Interviewer: This site on a Myxococcia phosphatase presents an exposed strand edge beside a helix that mixes polar and hydrophobic side chains. How does a minibinder satisfy backbone hydrogen bonds while covering such an uneven surface?

The target sequence is: MDTISTNMSVQPPKTSDESLKRTLARIAFLPTLSYQMLTRVFGREWRNQVDEHVWMGALPTNANVQDLYDDGVRGVINLCEEYAGPQRAYHKRQMSQLHLPTIDFQPPSLTQVQQALAFIDTQIQQGYQTYIHCKAGRGRSATVVLCYLLNQTSMSPQEAQEHLQRIRPRVIQDLWRRDVVQSFEALQKESQT

The starting binder is: MRRRARREVRRESRRNPYFLLFFLALLSPDARVTVTVRPTEETRPQVEEARRAARRIVRRLRR

The predicted pose of the binder on its target:
């Protein structure tokens, strides 16, 4: 049994006071679900396709996992420290996950970028696509995707940044200036000699 | 030691795409890094071979 899922589950109360709390929780829960569905319908994309191999975006819900599966995604890179991912949904669909917990508001390390690219390579060679996410899909995951673009194209870091902002406008600006991106670029130039 | 290990890592990486994935995960100082590969019957031998090779090489490097 998943202890995190169990801890997040709400058990029905047995007293009248507990019954009221359960009813109020259900009432609050419904508007939250409706809000999520409305934001999805009205064009707030939780995911965007980067290229033929890679998607990026926000933390997926269980329903979102089915959308990813239908897109051709069979591998997920999860950069959230705060959440390990919907393991049952991935298991059900034979989806693999690389979990690289990165402290919120900090960039991923060079090692984590290299791990992410190695994982993407396994998926490409199996004919699968990869989904790269953090919580909001704006910083941690976008930094990894930026490095992926440097690895797959001849774009400069600034060109990759601009490209990402066209694909997903919510991406944090100036990710290309981060030390990890500069270090990754230097490492690539060294390996080409 | 480093030259021989580097050649071996390069060889294994070209031979098996899962090797580098497991190798980097095993070398990671962060124990919270988790790789959950769900292979098909067809890919299972390739994945298991890569895991064994990565463990073997990392063990030698840590001695």

Designer: All structures and binding outcomes here are computed rather than measured. In the starting model, binder Thr34 and Thr36 pair backbone to backbone with target His99 and Gln97. The binder's second helix lies against the target helix bearing Gln115, Phe119 and Thr122. Each variant is compared with the parent sequence, meaning the best design so far.

Interviewer: Binder Asp30, in a loop, only grazes target Pro101. Does the D30N substitution tend to improve or spoil binding?

Designer: It tends to spoil it, by prediction. Asn30 has no lasting target contact, and binder Leu21 loses target Thr122, although binder Thr43 gains target Gln126. The charge may help position the loop, but the contacts leave the cause unclear.

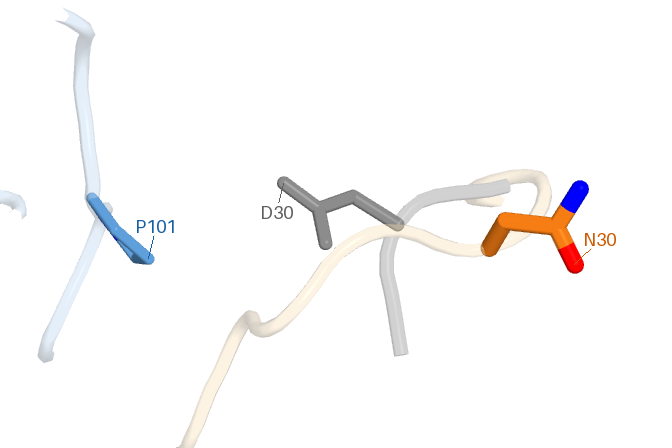
D30N is shown near target Pro101, with the old side chain gray, the new one orange and the target residue blue. Here and below, any dashes link polar atoms that lie close in one sampled model; the text follows the consensus of the predictions, so the two can differ.

Interviewer: Tyr18, on the binder's second helix, rests against target Thr122. Suppose someone swaps in Y18K. Would that be an upgrade?

Designer: No, a large predicted downgrade, with no reliable placement of the binder. Presumably a flexible, charged lysine cannot replace the broad surface that the aromatic ring offers to the threonine.

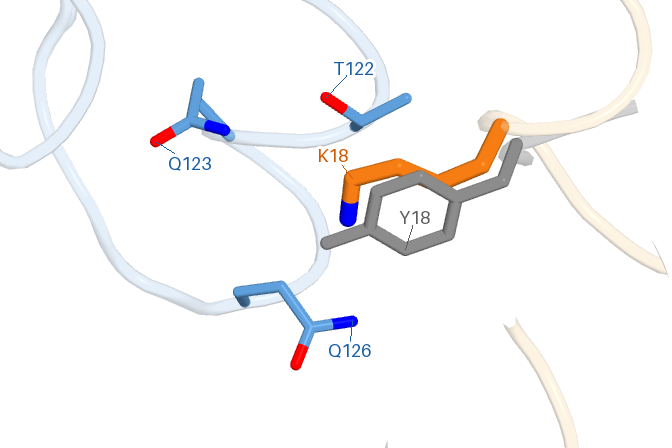
The Y18K variant is laid onto the parent's pose, beside target Thr122, Gln123 and Gln126.

Interviewer: On the same helix, binder Leu21 sits against target Phe119 and Thr122. Does L21F disrupt association?

Designer: Yes, modelled association is severely disrupted, and the arrangement of the complex becomes uncertain. Both residues are hydrophobic, so shape is the likely issue: a rigid ring may not fit where the smaller leucine does.

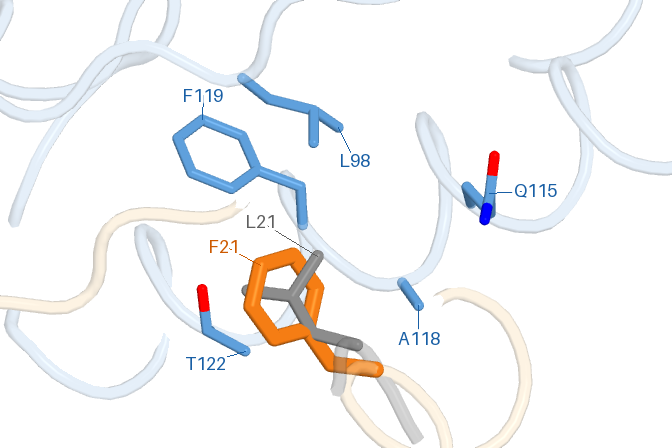
L21F is shown with target Leu98, Gln115, Ala118, Phe119 and Thr122.

Interviewer: Arg32, in a binder loop, forms a salt bridge with target Glu81 and leans on target Pro101. Is the binder improved by R32Q?

Designer: It appears not; predicted binding worsens greatly, and no trustworthy pose emerges. Glutamine is shorter and neutral, so it cannot form that salt bridge, which probably helps anchor the loop.

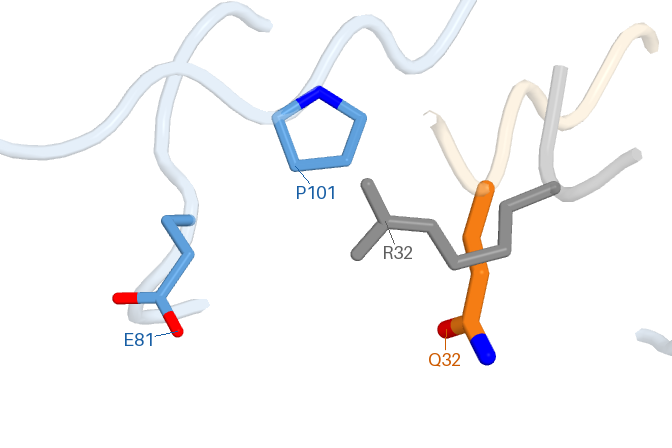
R32Q is shown with target Glu81 and Pro101.

Interviewer: Leu24, on the binder's second helix, contacts target Gln114 and Gln115, and its backbone hydrogen-bonds to the latter. Does L24Y tend to improve or spoil binding?

Designer: It is expected to spoil it. Tyr24 still meets both glutamines, but the hydrogen bond disappears. Binder Leu20 also loses target Ala118, and binder Leu21 loses target Thr122, suggesting that the bulkier ring keeps the helix from seating closely.

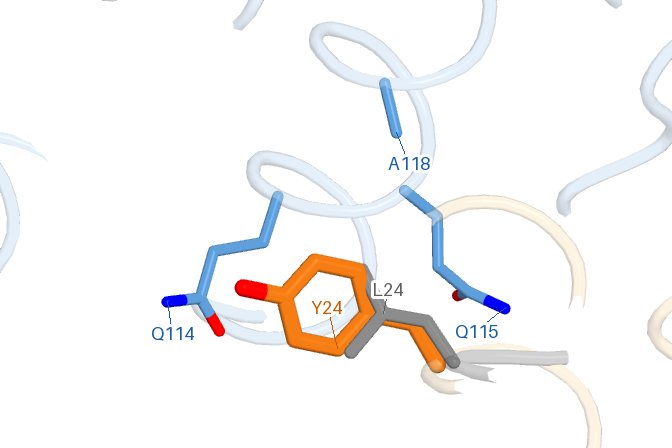
L24Y is shown with target Gln114, Gln115 and Ala118.

Interviewer: Thr40, in the loop after the binder's strand, brushes target Tyr128. Would swapping in T40P be an upgrade?

Designer: Yes, a predicted upgrade, so T40P joins the parent sequence. The pose shifts, and Pro40 lightly touches target Gln126 and Tyr128. Such faint contacts explain little. Proline restricts backbone rotation, so it may hold the loop in a useful shape.

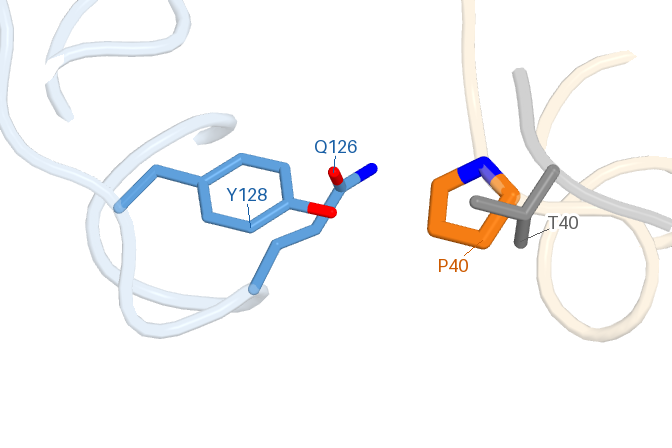
T40P is shown with target Gln126 and Tyr128.

Interviewer: In that loop, binder Arg38 lies along target His91, Gln94 and Met95. It hydrogen-bonds to the Met95 backbone, while its own backbone bonds to target Ser96. Does R38H disrupt association?

Designer: Yes, computed association is disrupted. His38 keeps target Gln94 and Ser96 but loses His91 and Met95. The binder shifts, bringing its Leu21 against target Leu98. Histidine probably lacks the reach to deliver a hydrogen bond where arginine does.

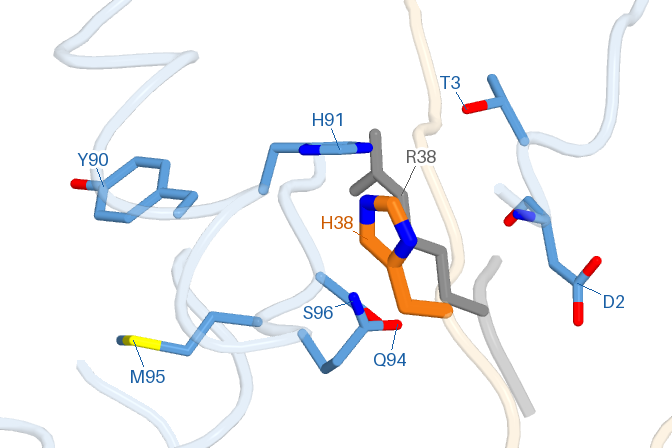
R38H is shown with target residues including Tyr90, His91, Gln94, Met95 and Ser96.

Interviewer: Its loop neighbor, binder Val37, scarcely reaches target Ser96. Is the binder improved by V37L?

Designer: It appears so in the predictions, and V37L is carried forward with T40P. Leu37 settles against target Phe119, although binder Leu21 loses target Thr122. The extra carbon seems to bring a hydrophobic surface within reach of the aromatic ring, shielding it from water.

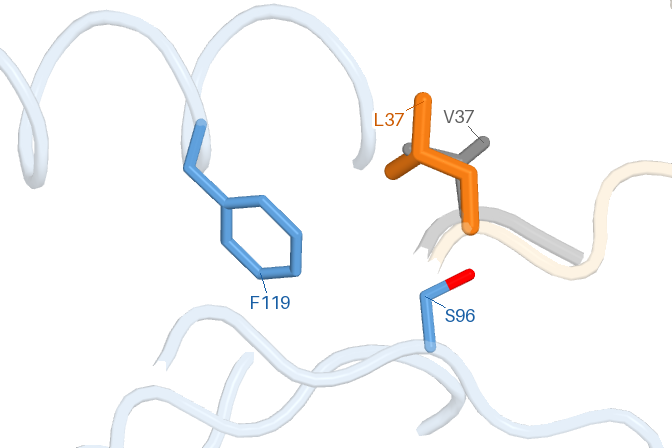
V37L is shown with target Ser96 and Phe119.

Interviewer: Arg63, at the binder's C-terminal end, makes no persistent target contact. Does R63A tend to improve or spoil binding?

Designer: It seems to do neither in the model, so the parent sequence keeps arginine. Ala63 is equally unengaged, and that probably explains why removing the charge matters so little.

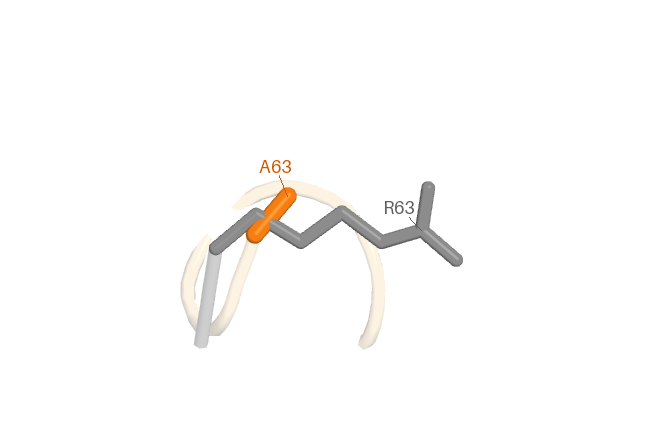
R63A is shown with the parent binder laid onto the variant's pose and no target residue close enough to draw.

Interviewer: Leu26 is on the binder's second helix, without a stable contact to the target. Suppose someone swaps in L26E. Is that an upgrade?

Designer: No, more of a wash in predicted binding, and it is not kept. Glu26 also finds no partner, so this position likely lies outside the interface. Binder Pro17 loses target Thr122 and binder Thr43 loses target Gln126, with little apparent cost.

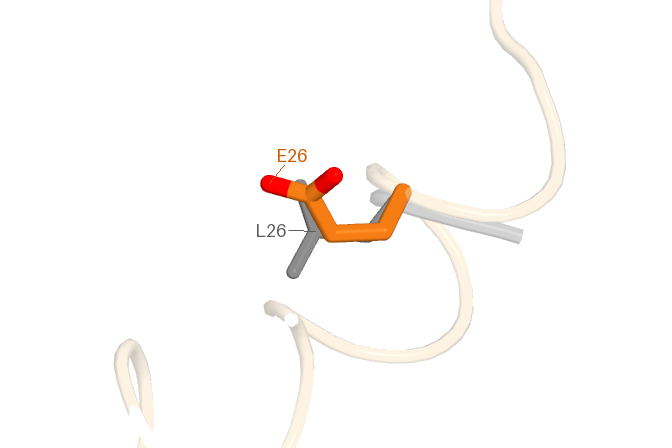
L26E is shown with no target residue near enough to draw.

Interviewer: Return to binder Arg38, with its loop contacts to target His91, Gln94, Met95 and Ser96. Does R38I disrupt association?

Designer: Yes, predicted association is badly disrupted. Ile38 retains target His91, Gln94 and Ser96, but neither touches nor hydrogen-bonds to Met95. Binder Pro17 also loses target Thr122. Histidine and isoleucine both give up the Met95 interactions, which suggests that arginine's length and hydrogen-bonding tip matter together.

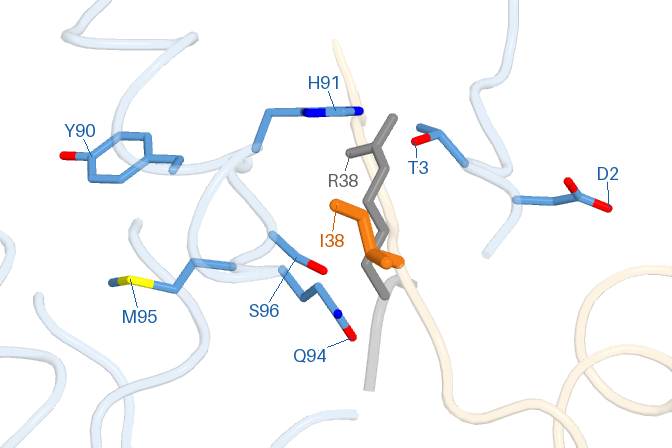
R38I is shown with target residues including Tyr90, His91, Gln94, Met95 and Ser96.

Interviewer: Pro17, in the loop just before the binder's second helix, nestles against target Thr122 and Gln125. Is the binder improved by P17M?

Designer: It appears not; computed binding worsens sharply, and the binder cannot be placed with confidence. Proline may both shape the start of the helix and supply a compact contact, roles that a long, flexible methionine would fill poorly.

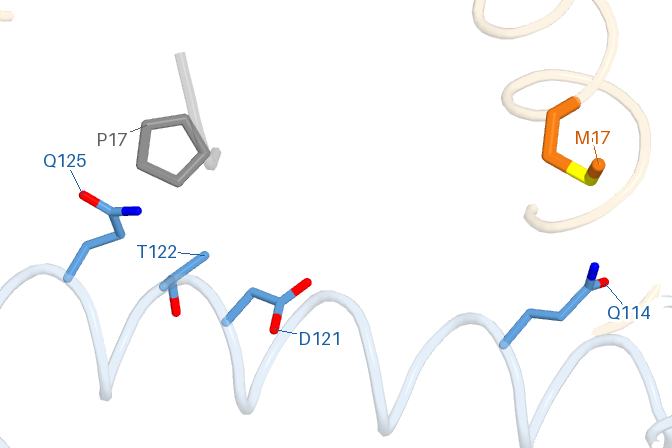
The P17M variant is laid onto the parent's pose, beside target Gln114, Asp121, Thr122 and Gln125.

Interviewer: Val35, on the binder's strand, makes only glancing contact with target Gln97 and Leu98. Does V35A tend to improve or spoil binding?

Designer: It is predicted to spoil it, by a wide margin. Ala35 skims the same residues, and binder Leu21 gains target Leu98, so the contacts do not explain the drop. Beta-branched valine favors strand geometry more than alanine does, and may keep the backbone set for pairing.

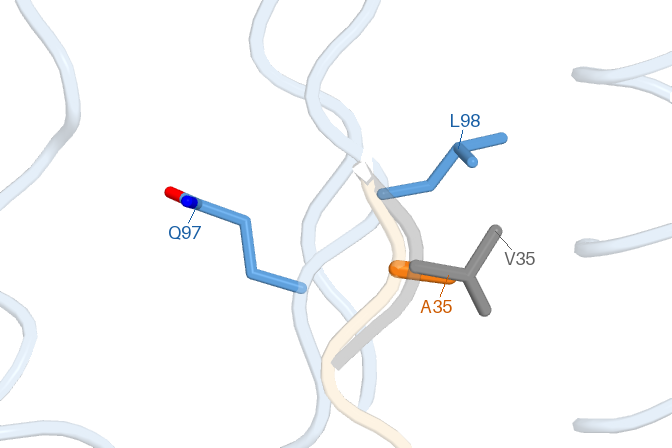
V35A is shown with target Gln97 and Leu98.

Interviewer: Back on the second helix, binder Leu24 lies against target Gln114 and Gln115. Would L24Q be an upgrade?

Designer: No, a steep downgrade in modelled binding. Gln24 touches the same glutamines, but the pose shifts, and binder Leu21 and Val35 meet target Leu98. Tyrosine and glutamine both fare worse here, so the position seems to prefer a moderately sized, nonpolar side chain. Even polar target residues have methylene groups for leucine to cover.

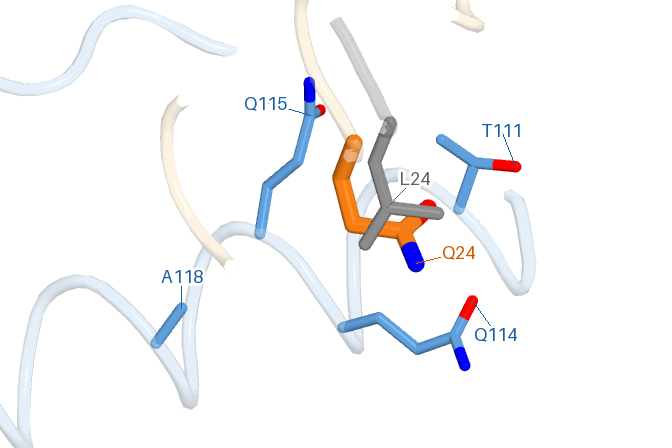
L24Q is shown with target Thr111, Gln114, Gln115 and Ala118.

Interviewer: Next along that helix, binder Ala25 just brushes target Gln115. Does A25V disrupt association?

Designer: No, predicted association is promoted, and A25V is kept. Val25 now rests against target Gln115. Binder Leu21 gains target Ala118 and Thr122, while binder Val35 gains target Leu98. The added methyl groups probably fill a gap and help the surrounding interface settle.

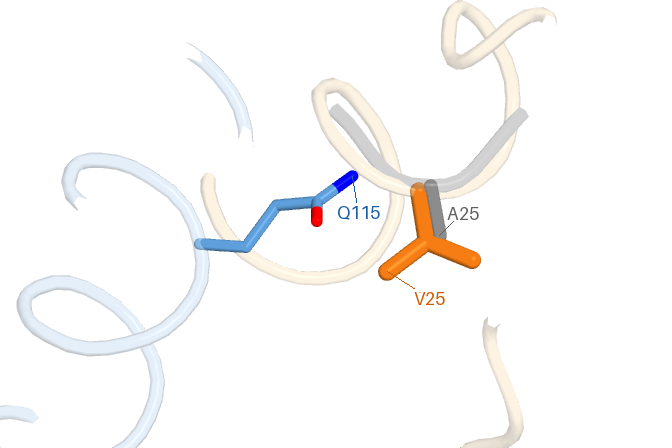
A25V is shown with target Gln115.

Interviewer: Which design comes out best overall?

Designer: The one carrying T40P, V37L and A25V. Its predicted binding is far better than the starting design's, and its interface is modelled with confidence.

Its sequence is: MRRRARREVRRESRRNPYFLLFFLVLLSPDARVTVTLRPPEETRPQVEEARRAARRIVRRLRR

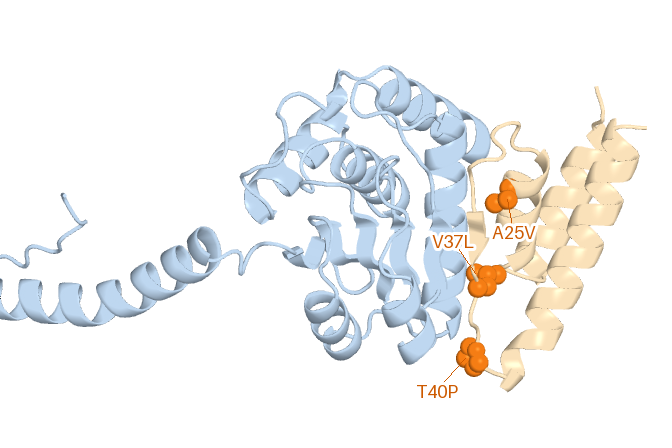
The final complex has the target in pale blue and the binder in pale orange, with the side chains from A25V, V37L and T40P as orange spheres.

Interviewer: What does this target want from a binder?

Designer: The predictions favor a binder strand that pairs through Thr34 and Thr36 with target His99 and Gln97, with a strand-forming valine between them. Along the target helix, they favor a largely hydrophobic binder face: compact Pro17, aromatic Tyr18, and aliphatic Leu21, Leu24 and Val25, with Leu37 reaching target Phe119.

In the loops, they favor binder Arg32 for a salt bridge to target Glu81, binder Arg38 for a hydrogen bond to the target's Met95 backbone, and a rigid proline at binder position 40. The substitutions at binder positions 26 and 63 make little predicted difference.

They argue against shortening those interface arginines, trimming binder Val35, putting aromatic rings at binder positions 21 or 24, or replacing binder Pro17, Tyr18 or Leu24 with a long, flexible side chain. Modest hydrophobic growth is favored where a side chain only just reaches the target, as at binder positions 25 and 37.